# Shaping a nanobody against a Rhodobacterales copper-binding protein

The target is a copper-binding protein from Rhodobacterales: MTISTRRQFLQLATGLLAAPALIRSAHAAGHVRLPVTIQNFAFAPADVELGAGDFVVFTNADGAPHTATANDGFFDSGRLNQGDSFEVRMTDAGEFTYFCQFHPNMTGVIRVT

The starting nanobody, numbered sequentially along its chain, is: QVQLQESGGGLVAAGGSLRLSCAASGNTSNIRVMGWYRQAPGKERELVASILSSGRTLYADSVKGRFTISRDNAKNTVYLAMASLKPEDTAVYYCAARAVYTDSSTGRKYQTGNYWGQGTQVTVSS

A model of the two together, with the target as the first chain:
């Protein structure tokens, strides 16, 4: 019976196409600037995927100050006041866990392929 | 512009110690991260240790307990104290720094790529 296999194939193809398209924006020079909003003492989205050469843009929407600081030292925004944004280009493939230095339980991960 | 100058490399017997120094000059007030990388022949460059402007440190698993990164803020200098050296630690050691600037047209902060030193050879003999 091949009917259910075709339905599964269509669902997988649709899901894969939708997920990559939703994460990436059609920005100049072919590289994505992926927004991460800092709000309610959290990074949103907290778990992101992108390609080498793409950017992450953090924006602090909280009244409290925050940082985006990689555990391995790859990036450190320093203090971001309300409304501040910080852009970093992710040039190396890998998994980059990060946190807020003022609120260490605020964490996220950037997965670069 | 940030310029980095390493010193302190050389030849040392296994089990010995060395201390690398990296002096930063130029526009140093915006440096957020300094660190040490190494590259052995035929291998990719790898992170050894980092120190953030906050003083937080990070070490590669291969050097934990043997290497210590530290900073003298007054001199804009970062050190790598290397103890219990092994032949596997033989490499060119590079100092690196990353800075954060504000784009004047957008107000957005951004992190630079690494500024690199020219490297210093460390050779550990048996």
């Amino acid at each position: 019976m091949t009917i259910s296999t075709r339905r599964q194939f269509l669902q997988l193809a649709t899901g894969l196409l939708a997920a990559p398209a939703l994460i990436r924006s059609a920005h100049a020079a072919g590289h994505v600037r992926l927004p991460v909003t800092i709000q309610n003492f959290a990074f949103a989205p907290a778990d992101v995927e992108l390609g080498a050469g793409d950017f992450v843009v953090f924006t602090n929407a909280d009244g409290a100050p925050h940082t985006a600081t990689a555990n391995d030292g790859f990036f450190d925004s320093g203090r971001l006041n309300q409304g501040d944004s910080f852009e970093v280009r992710m040039t190396d493939a890998g998994e980059f866990t990060y946190f807020c230095q003022f609120h260490p339980n605020m964490t996220g991960v950037i997965r670069v392929t | 512009q940030v310029q980095l100058q390493e010193s302190g490399g050389g030849l040392v017997a296994a089990g010995g110690s060395l201390r690398l120094s990296c002096a930063a000059s130029g526009n140093t007030s915006n440096i957020r991260v300094m660190g040490w990388y190494r590259q052995a022949p035929g291998k990719e460059r790898e992170l050894v240790a980092s120190i953030l402007s906050s003083g937080r440190t990070l070490y590669a698993d291969s050097v934990k307990g043997r290497f210590t990164i530290s900073r003298d803020n007054a001199k804009n200098t970062v050190y790598l104290a290397m103890a219990s050296l092994k032949p596997e630690d033989t490499a060119v050691y590079y100092c690196a720094a990353r800075a954060v600037y504000t784009d004047s047209s957008t107000g957005r902060k951004y992190q630079t790529g690494n500024y690199w030193g020219q490297g210093t050879q460390v050779t550990v003999s048996s």

All structures and binding effects here are computed predictions that experiments would have to confirm.

## CDR3 and CDR1

What does Q111L do in the nanobody's CDR3? Predicted binding is much weaker, and the starting design remains the reference. Gln111 hydrogen-bonds to the backbone of target Phe74 and Asp76, rests against target Phe75 and Phe86, and pairs its own backbone with that of target Glu87. Leucine could suit the aromatic neighbors but cannot make side-chain hydrogen bonds, which may explain why the variant has no reliable binding pose.

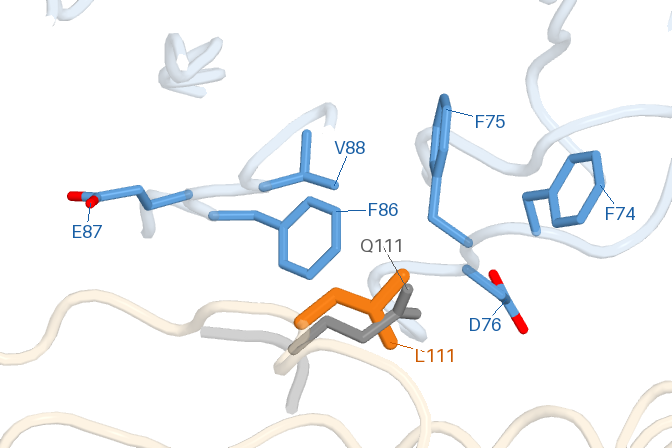
Q111L is shown with target Phe74, Phe75, Asp76, Phe86 and Glu87, the old side chain in gray, the new one in orange and target residues in blue. Dashes in these pictures mark polar contacts in a single prediction; a bond that most other predictions lack is treated as absent in the text.

How does a charge reversal in CDR1, R32E, fare? It makes predicted binding much weaker and is dropped. Arg32 only grazes target Asp76, Ser77 and Gly78, while Glu32 finds no lasting contact. The nanobody shifts, and its Arg98 loses a hydrogen bond to the backbone of target Phe74. Repulsion between the new carboxylate and target Asp76 is a plausible cause.

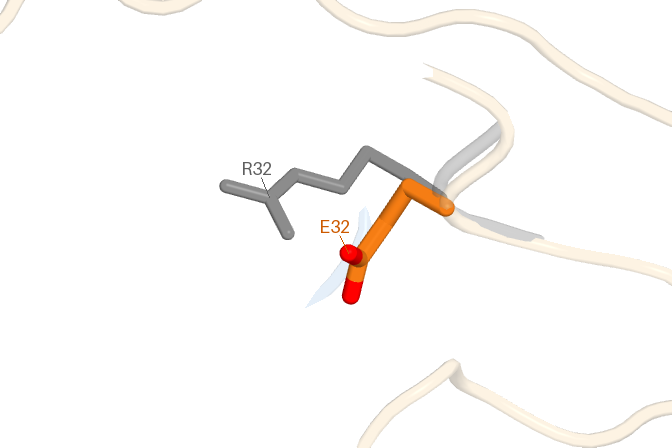
R32E is shown with the old binder laid onto the new pose, with no target residue near enough to draw.

And the same reversal in CDR3, R108E? Predicted binding is about the same, so the reference stays. Arg108 forms a salt bridge with target Glu87 but lies near the like charge of target Arg33. Glu108 inverts this, bridging to target Arg24 and Arg33 while sitting near Glu87. Both hydrogen-bond to target Ser85. With both charges on this patch, gains and penalties probably offset each other.

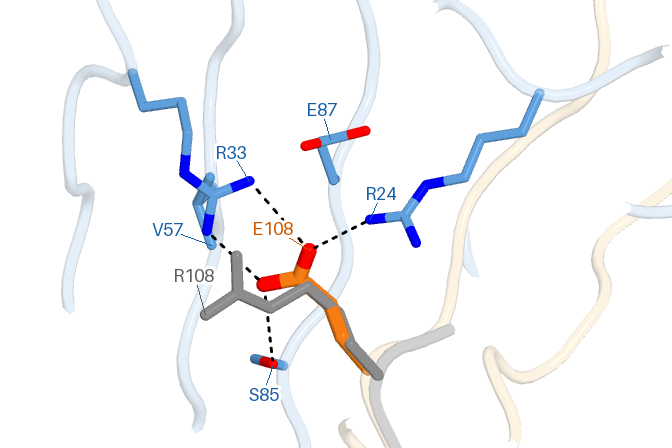
R108E is shown with target Arg24, Arg33, Ser85 and Glu87, the old binder laid onto the new pose.

## CDR1 and CDR2

What happens with L52E in CDR2? Predicted binding is weaker, and the change is set aside. Leu52 lightly brushes target Thr69, Gly73 and Asp76. Glu52 hydrogen-bonds to the backbone of target Arg79, but the pose moves, and the nanobody's Arg56 and Leu58 lose their packing against target Phe99 and Asp72, respectively. One new bond apparently does not repay bringing a negative charge near target Asp76.

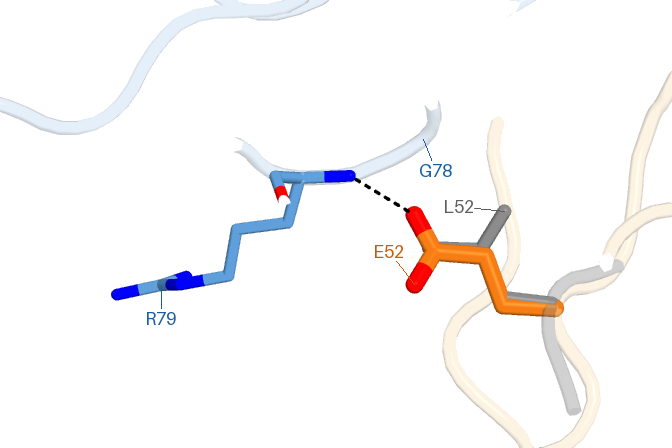
L52E is shown with target Gly78 and Arg79, the old binder laid onto the new pose.

What does R32H bring to CDR1? Predicted binding is stronger, and this variant becomes the reference. Where arginine merely skimmed the surface, His32 packs against target Asp76 and hydrogen-bonds to its backbone. The nanobody's framework Tyr37 gains a bond to the backbone of target Asp72, and its Leu52 settles against target Thr69 and Gln101, although its Arg98 loses the bond to target Phe74. A compact ring that both packs and hydrogen-bonds seems to fit better than a long, flexible chain.

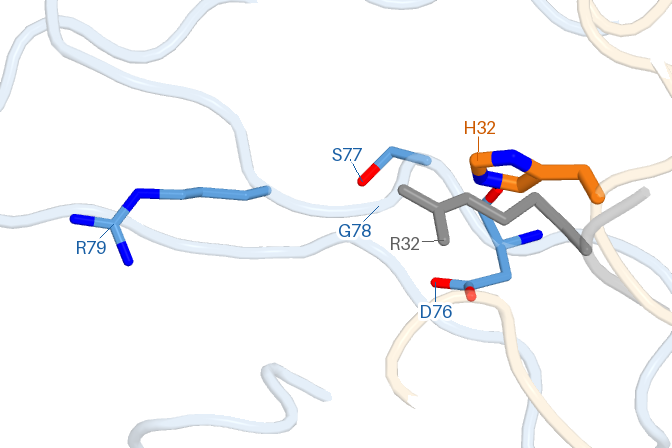
R32H is shown with target Asp76, Ser77, Gly78 and Arg79.

With His32 in place, does the conservative change L52I matter? It gives stronger predicted binding and is carried into the new reference. Leu52 touches target Thr69, Asp76 and Gln101, whereas Ile52 packs only against Asp76. The nanobody's Ser53 gives up its hydrogen bonds to target Asp76, but its Arg56 gains a salt bridge there and a hydrogen bond to target Gln101. Isoleucine branches closer to the backbone, which may leave room for that arginine. The benefit thus seems to come through a neighbor.

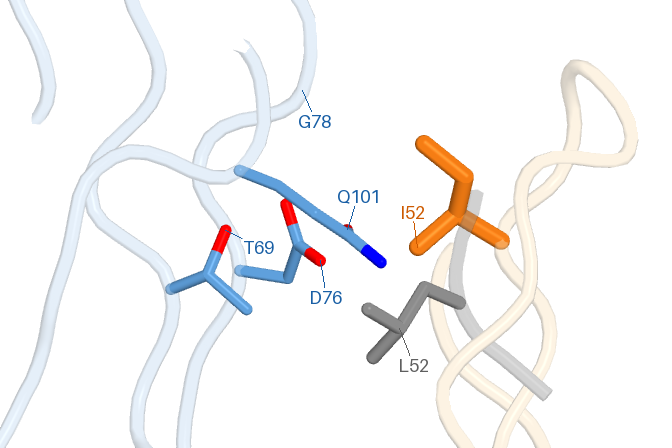
L52I is shown with target Thr69, Asp76, Gly78 and Gln101.

What about a larger side chain farther along CDR2, L58Y? There is no clear difference in predicted binding, and leucine stays. Leu58 lies against target Phe99, while Tyr58 lies against target Asp72 in a shifted pose. The nanobody's Tyr37 loses its bonds to the backbone of target Asp72 and Gly73, but its Ser50 and Ser54 gain bonds to target Asp72 and Gln101, respectively. The exchange appears roughly even.

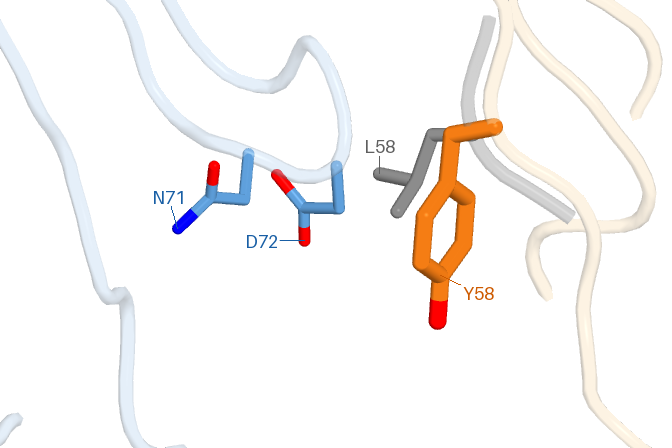
L58Y is shown with target Asn71 and Asp72, the old binder laid onto the new pose.

How does H32N, another polar option in CDR1, compare? Predicted binding becomes much weaker, so histidine is retained. His32 hydrogen-bonds to the backbone of target Asp76, but with asparagine no dependable pose emerges. Since asparagine can also donate hydrogen bonds, polarity alone seems insufficient, and the ring's reach or shape may matter.

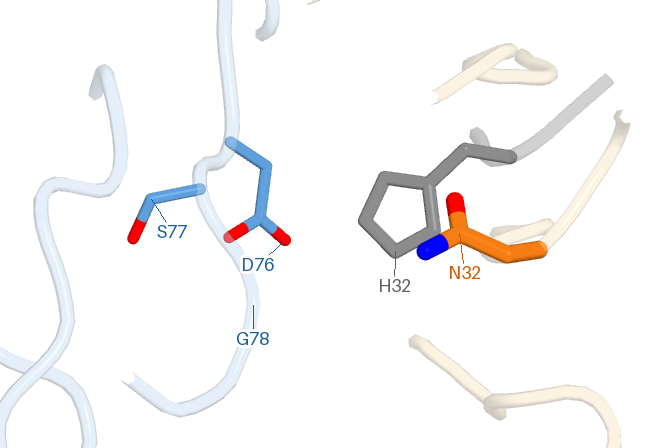
H32N is shown with target Asp76, Ser77 and Gly78.

What follows from I52H in CDR2? The variant has much weaker predicted binding and is discarded. Ile52 packs against target Asp76, whereas His52 rests on target Gly78 instead. A flat, polar ring may fill this space less well than a branched aliphatic group, though that one altered contact hardly explains the size of the loss.

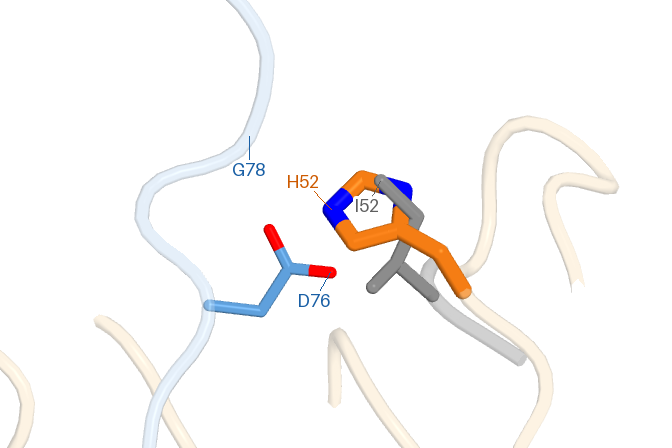
I52H is shown with target Asp76 and Gly78.

Does S54E, two positions along, make a difference? Predicted binding is stronger, and Glu54 joins His32 and Ile52 in the reference. Neither serine nor glutamate holds a steady contact with the target in this setting, so the contacts do not explain the gain. An effect on the loop's shape or on longer-range electrostatics is possible, but only a guess.

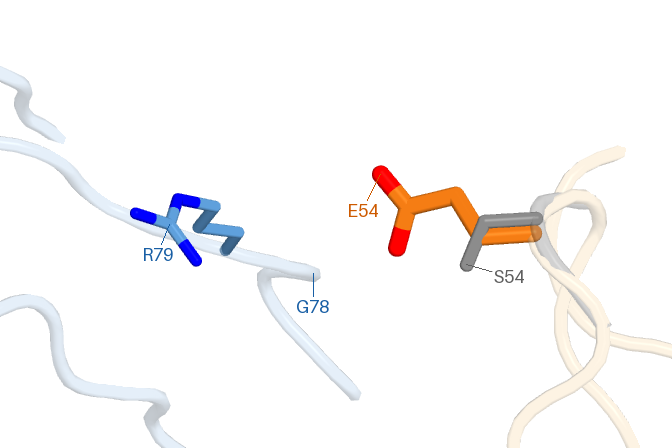
S54E is shown with target Gly78 and Arg79.

## The flanks of the interface

What does Y110I do where CDR3 runs along a target strand? It leaves predicted binding essentially unchanged and is not adopted. Tyr110 and Ile110 both pack against target Glu87. That contact appears to need neither the aromatic ring nor its hydroxyl group.

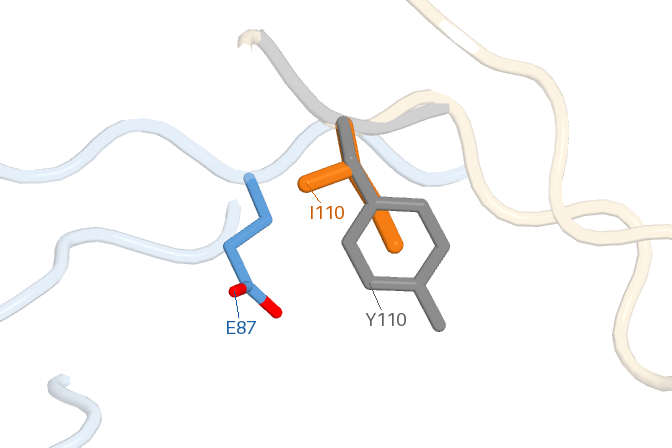
Y110I is shown with target Glu87, the old binder laid onto the new pose.

How does L58Y fare now that the nanobody carries Glu54? This time predicted binding is much weaker, and Leu58 remains. Leucine packs against target Asn71 and Phe99, while tyrosine meets target Phe99 and Gln101 in a displaced pose. The nanobody's His32 and Tyr37 lose their bonds to the target backbone. The earlier tyrosine variant gained a bond through the nanobody's Ser54, so replacing that serine may have removed a way to compensate. A change that is neutral in one sequence can be costly in a close relative.

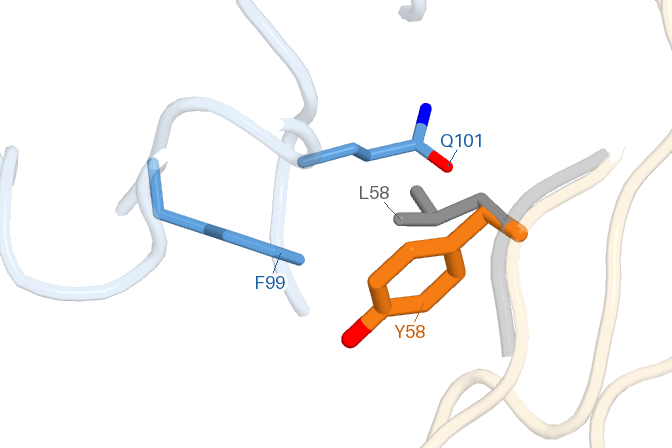
L58Y is shown with target Phe99 and Gln101, the old binder laid onto the new pose.

What is the effect of R108P in CDR3? Weaker predicted binding results, and arginine stays. In this reference Arg108 packs against target Ser85, which proline scarcely reaches. Glutamate was tolerated earlier and kept that contact, so the loss probably reflects proline's short reach or rigid backbone more than the missing positive charge.

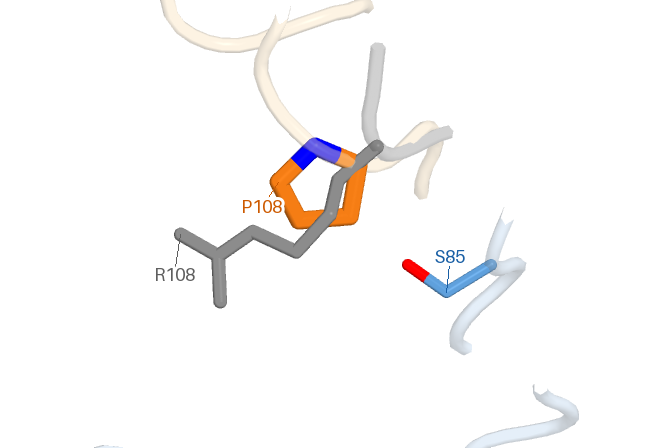
R108P is shown with target Ser85.

## Arginines facing the target's loops

What happens when R56K swaps one positive side chain for another in CDR2? Predicted binding is much weaker, and the reference holds. Arg56 forms a salt bridge with target Asp76 while hydrogen-bonding to and packing against target Gln101. Lys56 keeps none of this and rests on target Phe102, and the nanobody's His32 also loses its bond to target Asp76. Arginine's broad guanidinium group can engage two partners at once, which lysine's single amino group apparently cannot do here.

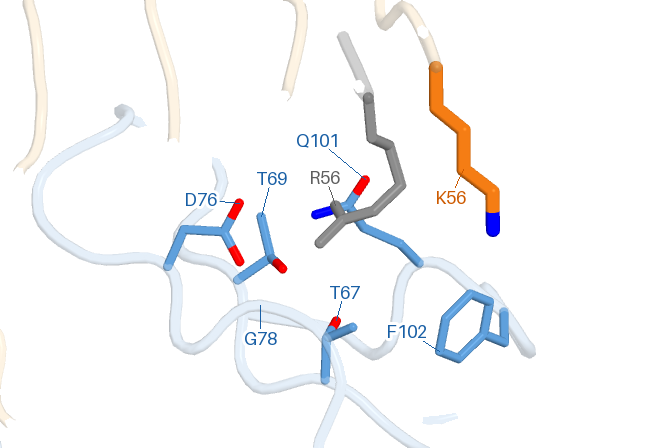
R56K is shown with target Thr69, Asp76, Gln101 and Phe102.

And R98N, at the base of CDR3? This change makes predicted binding much weaker and is not kept. Arg98 hydrogen-bonds to the backbone of target Gly73 and Phe74 and packs against Phe74. Asn98 only skims the target stretch from Gly73 to Asp76, and the nanobody's His32 and Tyr37 lose their bonds to the target backbone too. Asparagine is probably too short to hold this loop.

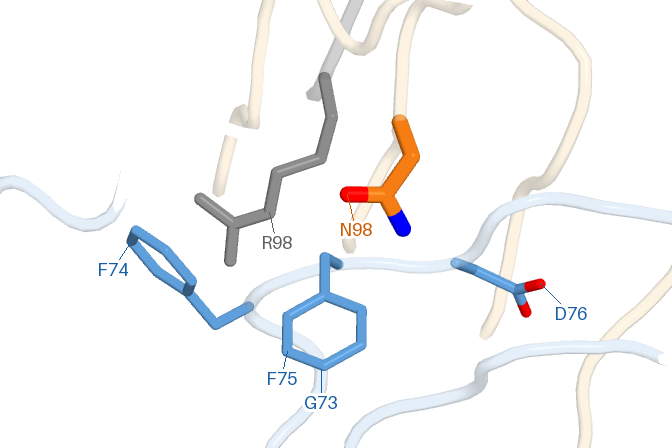
R98N is shown with target Gly73, Phe74, Phe75 and Asp76.

How does a neutral amide do in CDR2, with R56Q? Predicted binding is much weaker, leaving Arg56 in place. Gln56 has no persistent target contact, so the links to target Asp76 and Gln101 disappear. The pose shifts, and the nanobody's His32 and Tyr37 again lose their hydrogen bonds. Taken with lysine, this suggests that neither charge nor hydrogen bonding alone replaces arginine's combination of charge, length and shape.

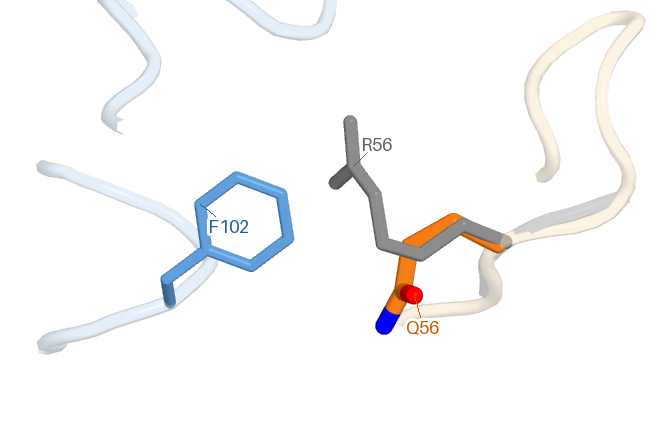
R56Q is shown with target Phe102, the old binder laid onto the new pose.

What about a small hydroxyl side chain in CDR3, R98S? Here predicted binding is much weaker, and the reference is unchanged. Ser98 makes only glancing contact with target Asp76, giving up arginine's hold on target Gly73 and Phe74. The nanobody moves, losing the same His32 and Tyr37 bonds as with asparagine. Both results suggest that Arg98 helps position the surrounding interface.

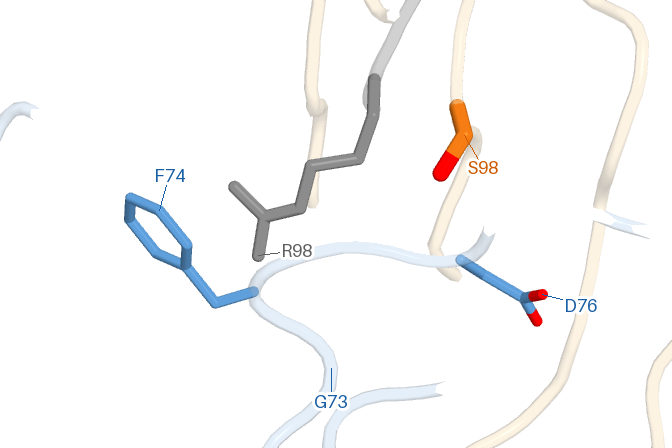
R98S is shown with target Gly73, Phe74 and Asp76, the old binder laid onto the new pose.

## The CDR3 loop

What does added bulk do in G107W? Predicted binding stays about level, so glycine is kept. Gly107 has no steady target contact, and Trp107 just brushes target Asp84 and Ser85, while the nanobody's Lys109 gains packing against target Leu80. There seems to be room for the ring but no pocket to bury it in.

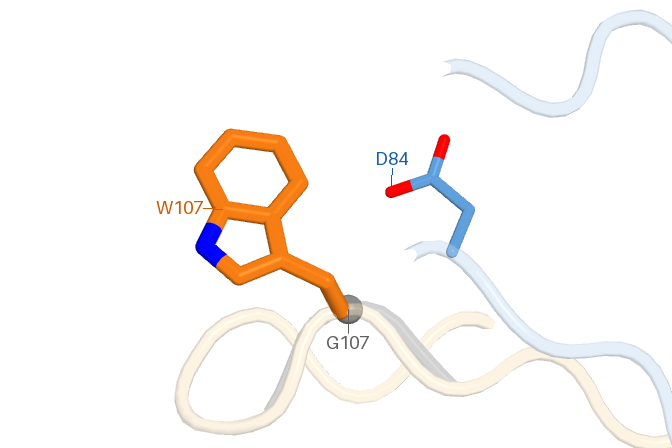
G107W is shown with target Asp84.

## What this target wants from a binder

The best design carries R32H/L52I/S54E, with much stronger predicted binding than the start and a confidently modelled interface.

Its sequence is: QVQLQESGGGLVAAGGSLRLSCAASGNTSNIHVMGWYRQAPGKERELVASIISEGRTLYADSVKGRFTISRDNAKNTVYLAMASLKPEDTAVYYCAARAVYTDSSTGRKYQTGNYWGQGTQVTVSS

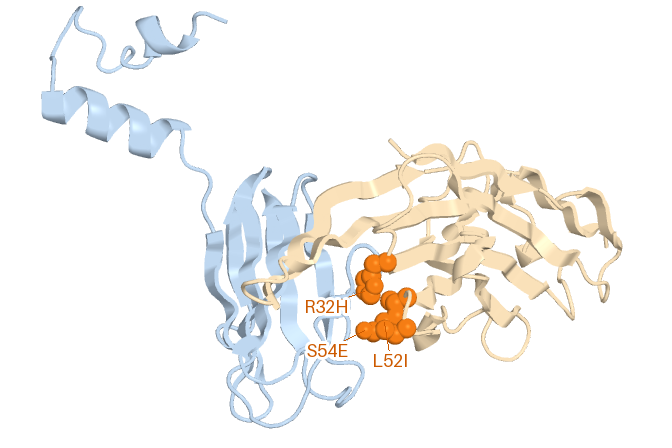
The final complex is shown with the target in pale blue, the binder in pale orange and the side chains that differ from the start as orange spheres.

The predictions favor a binder that hydrogen-bonds to the exposed backbone of the target loop from Asp72 to Asp76. The nanobody does this with His32, Tyr37, Arg98 and Gln111. Of the residues tried, histidine suits position 32, arginine's long reach suits 98, and glutamine's amide suits 111. Tyr37 is never varied, so its role rests on contacts alone.

In CDR2, the predictions favor Arg56 spanning target Asp76 and Gln101, with the branched, nonpolar Ile52 nearby and Leu58 against target Asn71 and Phe99. Glu54 helps for reasons the contacts do not reveal. In CDR3, Lys109 and Gln111 pair their backbones with the target strand from Ser85 to Glu87, and join Val100 in packing against target Phe86. Nanobody positions 107, 108 and 110 each tolerate a substitution without a predicted gain.

The changes to avoid in the nanobody are acidic residues at 32 or 52, asparagine at 32, histidine at 52, shorter replacements for Arg56 or Arg98, leucine at 111, proline at 108, and tyrosine at 58 alongside Glu54. Around target Asp76, the predictions favor a precise fit of shape and hydrogen bonds over simply matching charge or polarity.